The target is a peptide maturation system acyl carrier-related protein from Clostridium, or possibly one domain of it: MEAILEKTLDKQQVLDKLSEVIERRFNFSVKEISPSWENELILGSKFGFTPRELIYLFFEVQKEFNLRIPQEHILDGSFKTLAGIADSILQVYESEN

The starting design is a 94-residue minibinder: SEEAEELEEEIEEILREFEQQVEGYAKDAEGDEETRRIIRDVREVLREYLSELGDEDFRENARAALPDLKAFLFMFVEEIKERAEKRKRKRKKR

Folding the sequences together gives this model.
């Protein structure tokens, strides 16, 4: 019962949590915008977030995952898609464990 | 306060840098409402930060978030540039 959350995360688990956070905090059903929703541009027309919403998402991600995401992950373009955000979360999580 | 003035100056510099970086692309965005909305929203976010600096709790959060805000501004400028280059390629295609 405890194995999922104890010491390891995989990318699909992170993506599932991201989609849940977005639905809860932004009232937006991200999994329904495309079969490849994790690769849709967050500022693109299907996802439709504004710069303000993306900045809020960054802070919500840090809060929900209890992580500090270094600015390098913003600068390298990881925050253009949920897949990129998930990669950032995994890298930070692994460096802290 | 001195800390509030320093933070205000830093955010004002970020806004000036943003305006300088997007000046040509904003003029070039005629007919690209999505790009113009991105530029407008970034301006509004930065102006909101400036308008809220009178609040002590907000100042603390803004100071901590300042490096993140700078990184996002870089990302938004790159997005605006990419959209402009995409429009340029489409115009040259005959």
């Amino acid at each position: 019962m405890e194995a999922i959350l104890e010491k390891t995360l995989d990318k699909q688990q992170v993506l599932d949590k991201l989609s849940e956070v977005i639905e809860r905090r932004f009232n937006f059903s991200v999994k329904e915008i495309s079969p490849s929703w994790e690769n849709e541009l967050i500022l693109g027309s299907k996802f439709g977030f504004t710069p303000r919403e993306l900045i809020y998402l960054f802070f919500e991600v840090q809060k929900e995952f209890n992580l500090r995401i270094p600015q390098e992950h913003i600068l390298d373009g990881s925050f253009k898609t949920l897949a990129g955000i998930a990669d950032s979360i995994l890298q930070v999580y692994e460096s802290e464990n | 306060s001195e800390e509030a003035e320093e933070l205000e100056e830093e955010i004002e510099e970020i806004l000036r840098e943003f305006e300088q970086q997007v000046e040509g692309y904003a003029k070039d965005a005629e007919g690209d409402e999505e790009t113009r909305r991105i530029i407008r929203d970034v301006r509004e976010v930065l102006r909101e930060y400036l308008s809220e600096l009178g609040d002590e709790d907000f100042r603390e959060n803004a100071r901590a978030a300042l490096p993140d805000l700078k990184a996002f501004l870089f990302m938004f400028v790159e997005e605006i540039k990419e959209r402009a280059e995409k429009r340029k390629r489409k115009r040259k295609k005959r």

The site is mostly helical. Target residues Pro51, Leu54, Ile55, Phe58, Phe59, Ile74 and Leu75 form a nonpolar surface, joined by Leu43 from a loop and the polar Arg52, Arg68 and Gln71. The binder meets it with its second and third helices.

All structures and binding effects here are computed, and only experiments could confirm them. Each candidate is compared with the reference, the best design so far. Mutations are always in the binder, and the residues they contact belong to the target.

Problem: Binder Pro67 touches Gln71, Ala71 meets Gln71, Ile74 and Leu75, and Phe72 nestles among Leu54, Ile55, Phe58, Ile74 and Phe79. What follows from Pro67 to Ser, Ala71 to Ile and Phe72 to Ile?

Solution: The combination is predicted to be strongly deleterious. The binder shifts, Ile71 loses Leu75, and Ile72 retains only Ile55 and Phe58. Isoleucine probably cannot fill the ring's space, though all three mutations may contribute.

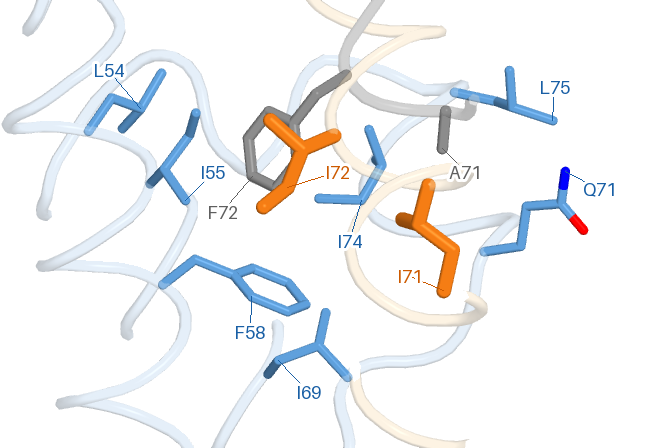
Phe72 to Ile and Ala71 to Ile near target Leu54, Ile55, Phe58 and Ile74, with old side chains gray, new ones orange and target residues blue. These views use one predicted model apiece and draw its polar contacts as dashes; the text follows the consensus of the predictions, so the two can differ.

Problem: Next come Asp41 to Glu, Asp68 to Ser and Ala71 to Gly. Binder Asp41 touches Pro51 and hydrogen-bonds to the Arg52 backbone, while Asp68 contacts Phe58, salt-bridges to Arg68 and hydrogen-bonds to Gln71. Can they be replaced?

Solution: A much weaker binder is expected. Glu41 turns to Thr50, Ser68 loses the Arg68 and Gln71 bonds, and Gly71 only grazes its neighbors. Losing both a charge pair and a fitted methyl group plausibly explains it.

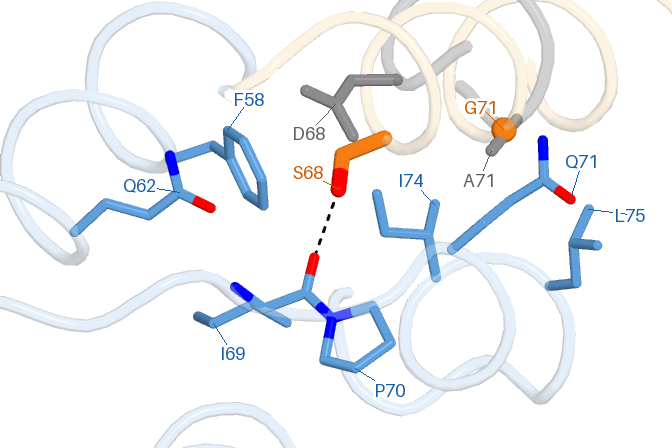
Asp68 to Ser and Ala71 to Gly near target Phe58, Gln71, Ile74 and Leu75.

Problem: Binder Glu48 salt-bridges to Arg52, and Phe74 rests against Leu75. What about Glu48 to Asp with Phe74 to Leu?

Solution: The pair is predicted to be neutral, so the reference stays. Both contacts survive, presumably because each replacement keeps the relevant charge or nonpolar character.

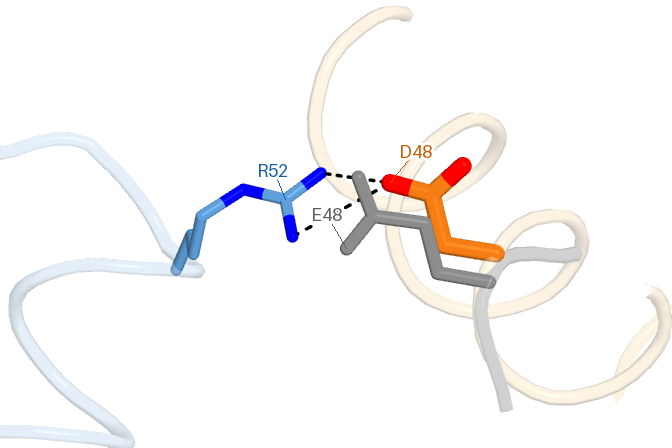
Glu48 to Asp beside target Arg52.

Problem: How do Ile38 to Phe, Glu44 to Leu and Glu79 to Gly fare? Originally, these positions lean on Pro51, salt-bridge to Arg52 and brush Leu43, respectively.

Solution: They are predicted to be highly deleterious. No reliable bound arrangement emerges, so contacts cannot explain why. A bulky ring might crowd Pro51, and glycine might loosen the helix.

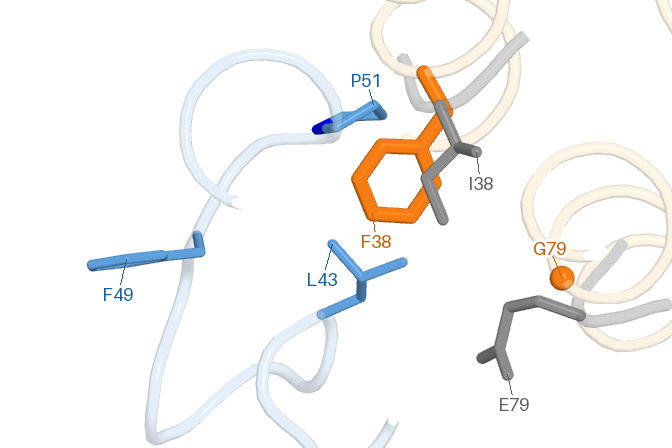
Ile38 to Phe and Glu79 to Gly near target Leu43, Phe49 and Pro51.

Problem: Binder Asp68 engages Phe58, Arg68 and Gln71, whereas Glu79 just skims Leu43. What do Asp68 to Thr and Glu79 to Ala do?

Solution: This candidate is expected to be a weaker binder. Thr68 lies against Phe58 and Phe59 but loses the polar bonds, and Ala79 makes no lasting contact. Extra nonpolar contact seems a poor trade for the carboxylate.

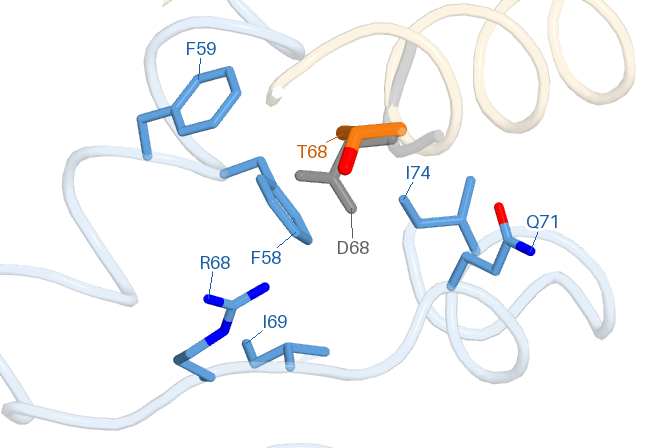
Asp68 to Thr among target Phe58, Phe59, Arg68 and Gln71.

Problem: Binder Glu48 pairs with Arg52, Asn61 stays clear of the target, and Pro67 touches Gln71. What comes of Glu48 to Asp, Asn61 to Glu and Pro67 to Ala?

Solution: The set is predicted to be beneficial and becomes the reference. Asp48 keeps the salt bridge and adds a hydrogen bond to Tyr56, Ala67 still touches Gln71, and Glu61 remains clear. Alanine may suit the helix better than proline. Asp48 also appeared in a neutral candidate, so it cannot take sole credit.

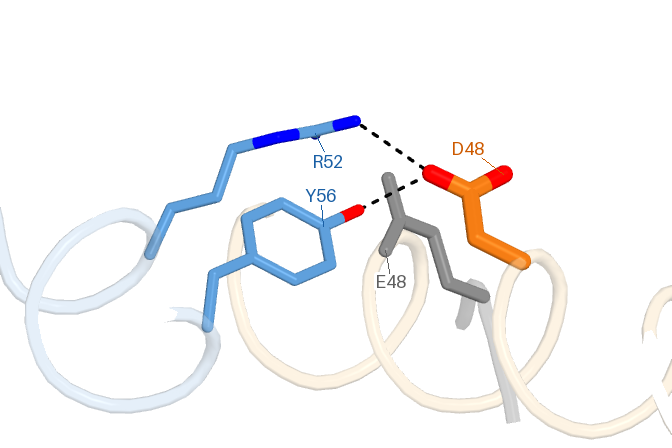
Glu48 to Asp near target Arg52 and Tyr56, with the old binder overlaid on the new pose.

Problem: Binder Val45 now contacts Arg52, Ile55 and Tyr56, Ala65 brushes Phe59, and Phe76 touches Leu43, Pro51 and Ile55. Is there room for Val45 to His, Ala65 to Met and Phe76 to Trp?

Solution: The prediction is a far weaker binder. Met65 reaches Ile55 and Phe59, but His45 loses Tyr56 and Trp76 loses Leu43. Binder Ile38 and Asp41 also lose contacts, suggesting that the added bulk disturbs the fit.

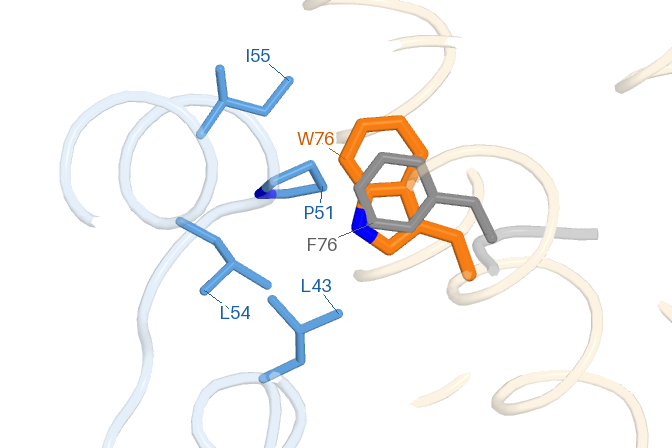
Phe76 to Trp near target Leu43, Pro51, Leu54 and Ile55.

Problem: Consider Arg37 to Gly, Val45 to Ile and Ala71 to Gly. The old residues respectively graze Thr50, meet Arg52, Ile55 and Tyr56, and sit against Gln71, Ile74 and Leu75. What changes?

Solution: These mutations are predicted to be deleterious. Ile45 keeps its partners, but Gly71 hardly reaches its own, and binder Asp48 loses its bonds to Arg52 and Tyr56. The glycines may also destabilize their helices.

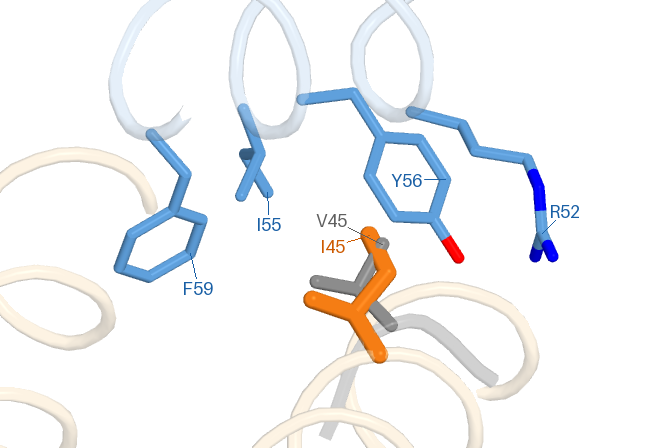
Val45 to Ile among target Arg52, Ile55, Tyr56 and Phe59.

Problem: Binder Arg37 skims Thr50, Ile38 touches Pro51, and Phe76 spans Leu43, Pro51 and Ile55. How do Arg37 to Met, Ile38 to Val and Phe76 to Met compare?

Solution: Binding is expected to be much weaker. All three new residues touch Pro51, but Met76 misses Leu43, and binder Asp48 loses its salt bridge. A flexible chain may be a poor substitute for the flat ring.

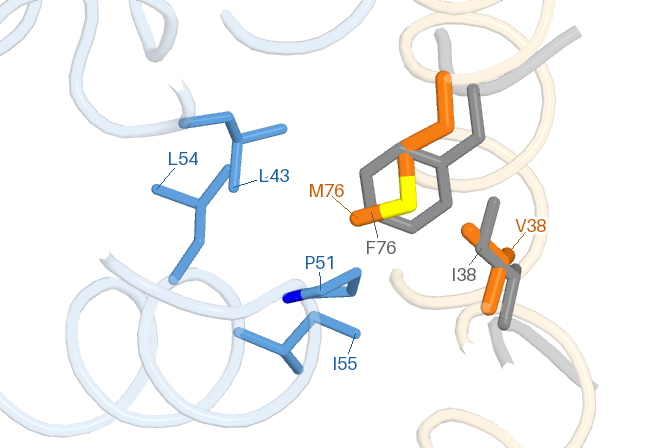
Phe76 to Met and Ile38 to Val near target Leu43, Pro51 and Ile55.

Problem: Binder Glu44 pairs with Arg52, Asp68 bonds to Arg68 and Gln71, and Met75 lies against Lys80. What about Glu44 to Trp, Asp68 to Asn and Met75 to Val?

Solution: The trio is predicted to be severely deleterious, leaving no trustworthy complex to inspect. Asparagine lacks aspartate's charge, which fits the earlier results at position 68, but the cause remains uncertain.

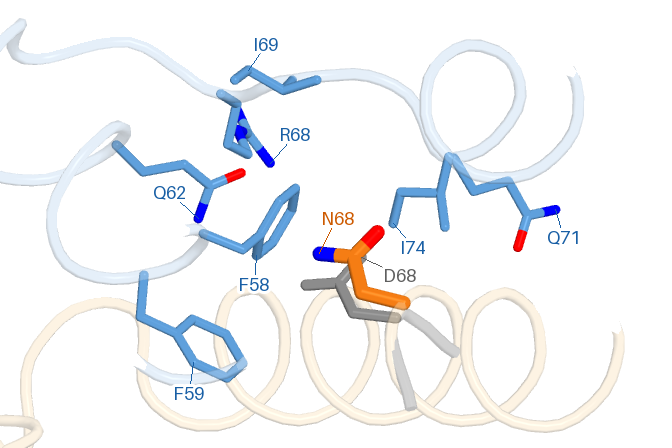
Asp68 to Asn near target Phe58, Arg68 and Gln71.

Problem: What happens with Asp41 to Gln, Phe74 to Tyr and Phe76 to Leu? Binder Asp41 bonds to the Arg52 backbone, Phe74 touches Leu75, and Phe76 meets Leu43, Pro51 and Ile55.

Solution: Here a far weaker binder is expected. Tyr74 keeps Leu75, but Gln41 gives up the backbone bond and Leu76 retains only Pro51. Like tryptophan and methionine, leucine at 76 misses Leu43, hinting that phenylalanine's particular shape matters.

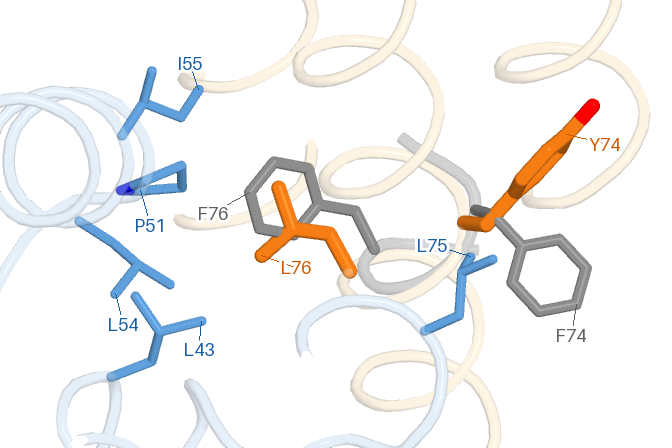
Phe76 to Leu and Phe74 to Tyr near target Leu43, Pro51, Ile55 and Leu75.

Problem: Binder Glu44 salt-bridges to Arg52, and Arg83 lightly touches Leu43. Do Glu44 to Gln and Arg83 to Lys matter?

Solution: Their predicted effect is neutral. Gln44 still rests against Arg52, while Lys83 has no persistent partner. Binder Asp48 also loses its salt bridge to Arg52, but Asp41 forms one, perhaps compensating.

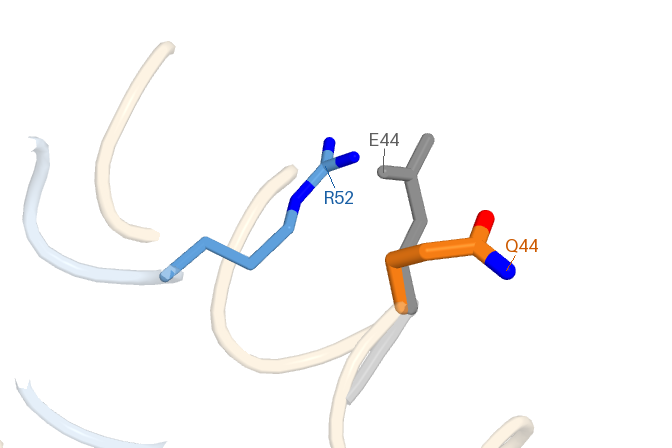
Glu44 to Gln beside target Arg52.

Problem: Binder Phe72 sits among Leu54, Ile55, Phe58 and Ile74, and Met75 touches Lys80. What results from Phe72 to Ile with Met75 to Tyr?

Solution: This is predicted to be strongly deleterious, and no dependable binding arrangement is found. Both candidates carrying Ile72 fare badly, suggesting that the ring matters, although neither isolates it.

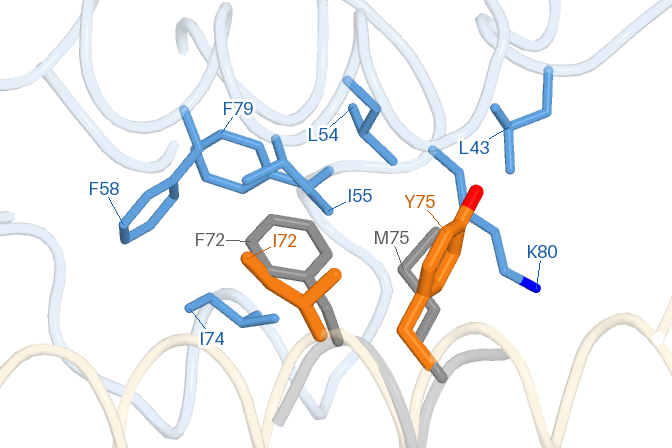
Phe72 to Ile and Met75 to Tyr near target Leu54, Ile55, Phe58, Ile74 and Lys80.

Problem: Binder Val45 contacts Arg52, Ile55 and Tyr56, Ala64 grazes Arg68 and Gln71, and Phe74 meets Leu75. How do Val45 to Ala, Ala64 to Gln and Phe74 to Leu fare?

Solution: The candidate is expected to be a stronger binder and takes over as the reference. Ala45 keeps Ile55 and Tyr56, Gln64 settles against Arg68, and Leu74 holds Leu75. Helix-friendly alanine and glutamine's longer reach could each help, but their contributions cannot be separated.

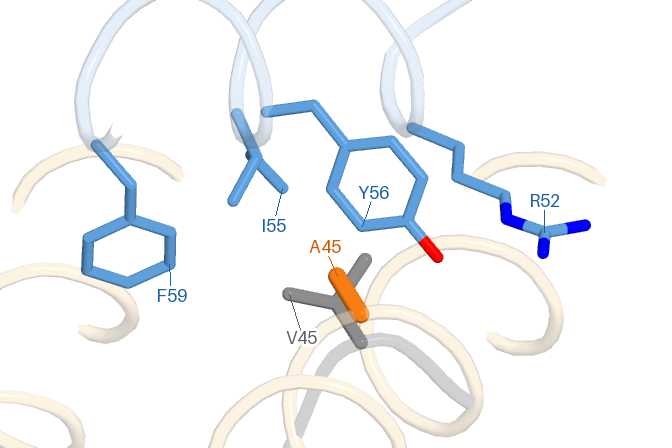
Val45 to Ala among target Arg52, Ile55, Tyr56 and Phe59.

Problem: Binder Glu8, in the first helix, makes no stable target contact, and Leu69 touches Ile55. What do Glu8 to Leu and Leu69 to Met bring?

Solution: The pair is predicted to be beneficial, giving a new reference. Met69 reaches Phe59 as well as Ile55, probably thanks to its longer, flexible chain. Leu8 stays off the interface, though an indirect effect is possible.

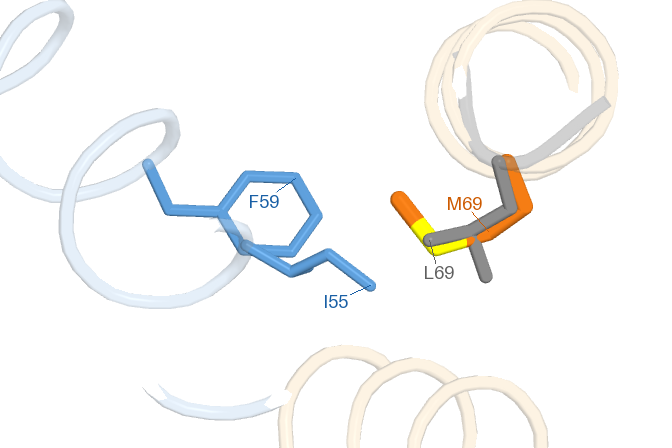
Leu69 to Met near target Ile55 and Phe59.

Problem: Binder Glu44 pairs with Arg52, while Ala4 and Glu79 have no regular target partners. What about Ala4 to Arg, Glu44 to Val and Glu79 to Asp?

Solution: They are predicted to be neutral. Val44 touches Arg52 without a salt bridge, Asp79 brushes Lys80, and binder Phe76 loses Leu43. Apparently neither lost contact is essential by itself.

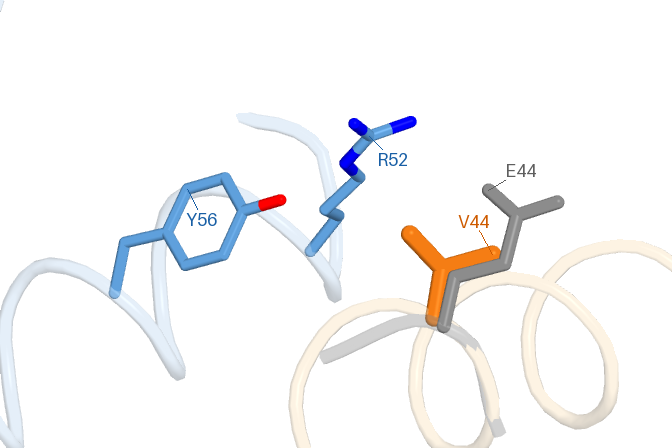
Glu44 to Val near target Arg52 and Tyr56.

Problem: Neither Glu13 nor Gln20 in the binder's first helix engages the target. Do Glu13 to Gly and Gln20 to Glu have an effect?

Solution: Binding is expected to stay about the same, likely because both positions remain outside the interface.

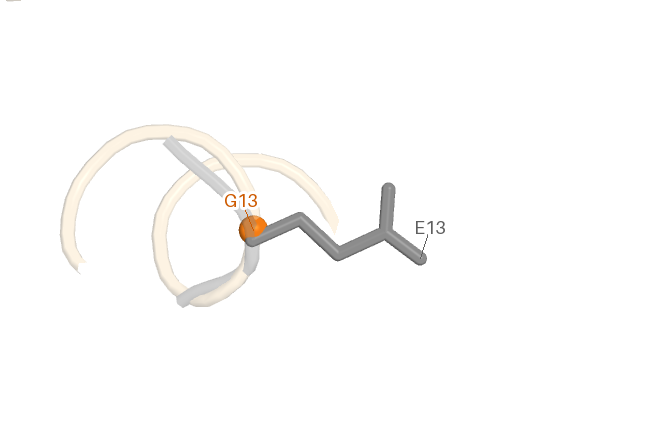
Glu13 to Gly, with no target residue close enough to draw.

The best design overall is the candidate that introduced Leu8 and Met69. It also carries Ala45, Asp48, Glu61, Gln64, Ala67 and Leu74, and is expected to be a much stronger binder than the start, with a confidently modelled interface.

Its sequence is: SEEAEELLEEIEEILREFEQQVEGYAKDAEGDEETRRIIRDVREALRDYLSELGDEDFREEARQALADMKAFLLMFVEEIKERAEKRKRKRKKR

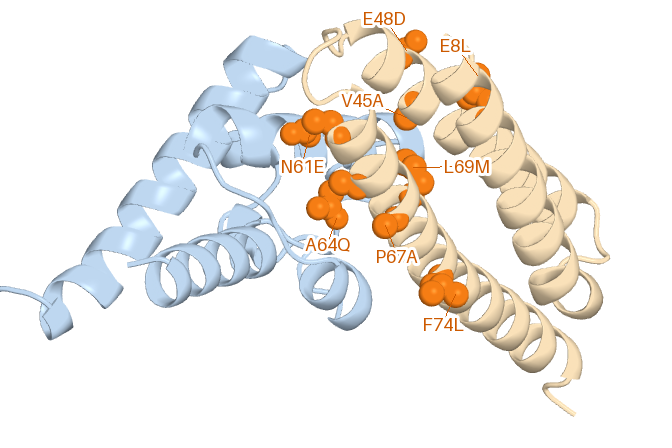
The final complex, with the target pale blue, the binder pale orange and side chains that differ from the start as orange spheres.

The predictions favor a closely fitted nonpolar core. Binder Phe72 covers target Leu54, Ile55, Phe58 and Ile74, while binder Phe76 meets target Leu43, Pro51 and Leu54. Around them, the favored binder has Ile38 against Pro51, flexible Met69 across Ile55 and Phe59, Leu74 beside Leu75, and small alanines at 45 and 71.

At the edges, they favor binder Asp68 bonding to target Arg68 and Gln71, with binder Gln64 alongside, binder Asp41 at the target's Arg52 backbone, and binder Asp48 near target Tyr56. Binder position 44 tolerates glutamine or valine. They argue against replacing the binder's Phe72 or Phe76, removing the charge at 68, lengthening Asp41, enlarging position 45 or putting glycine at 71, although each of these was tried only alongside other mutations.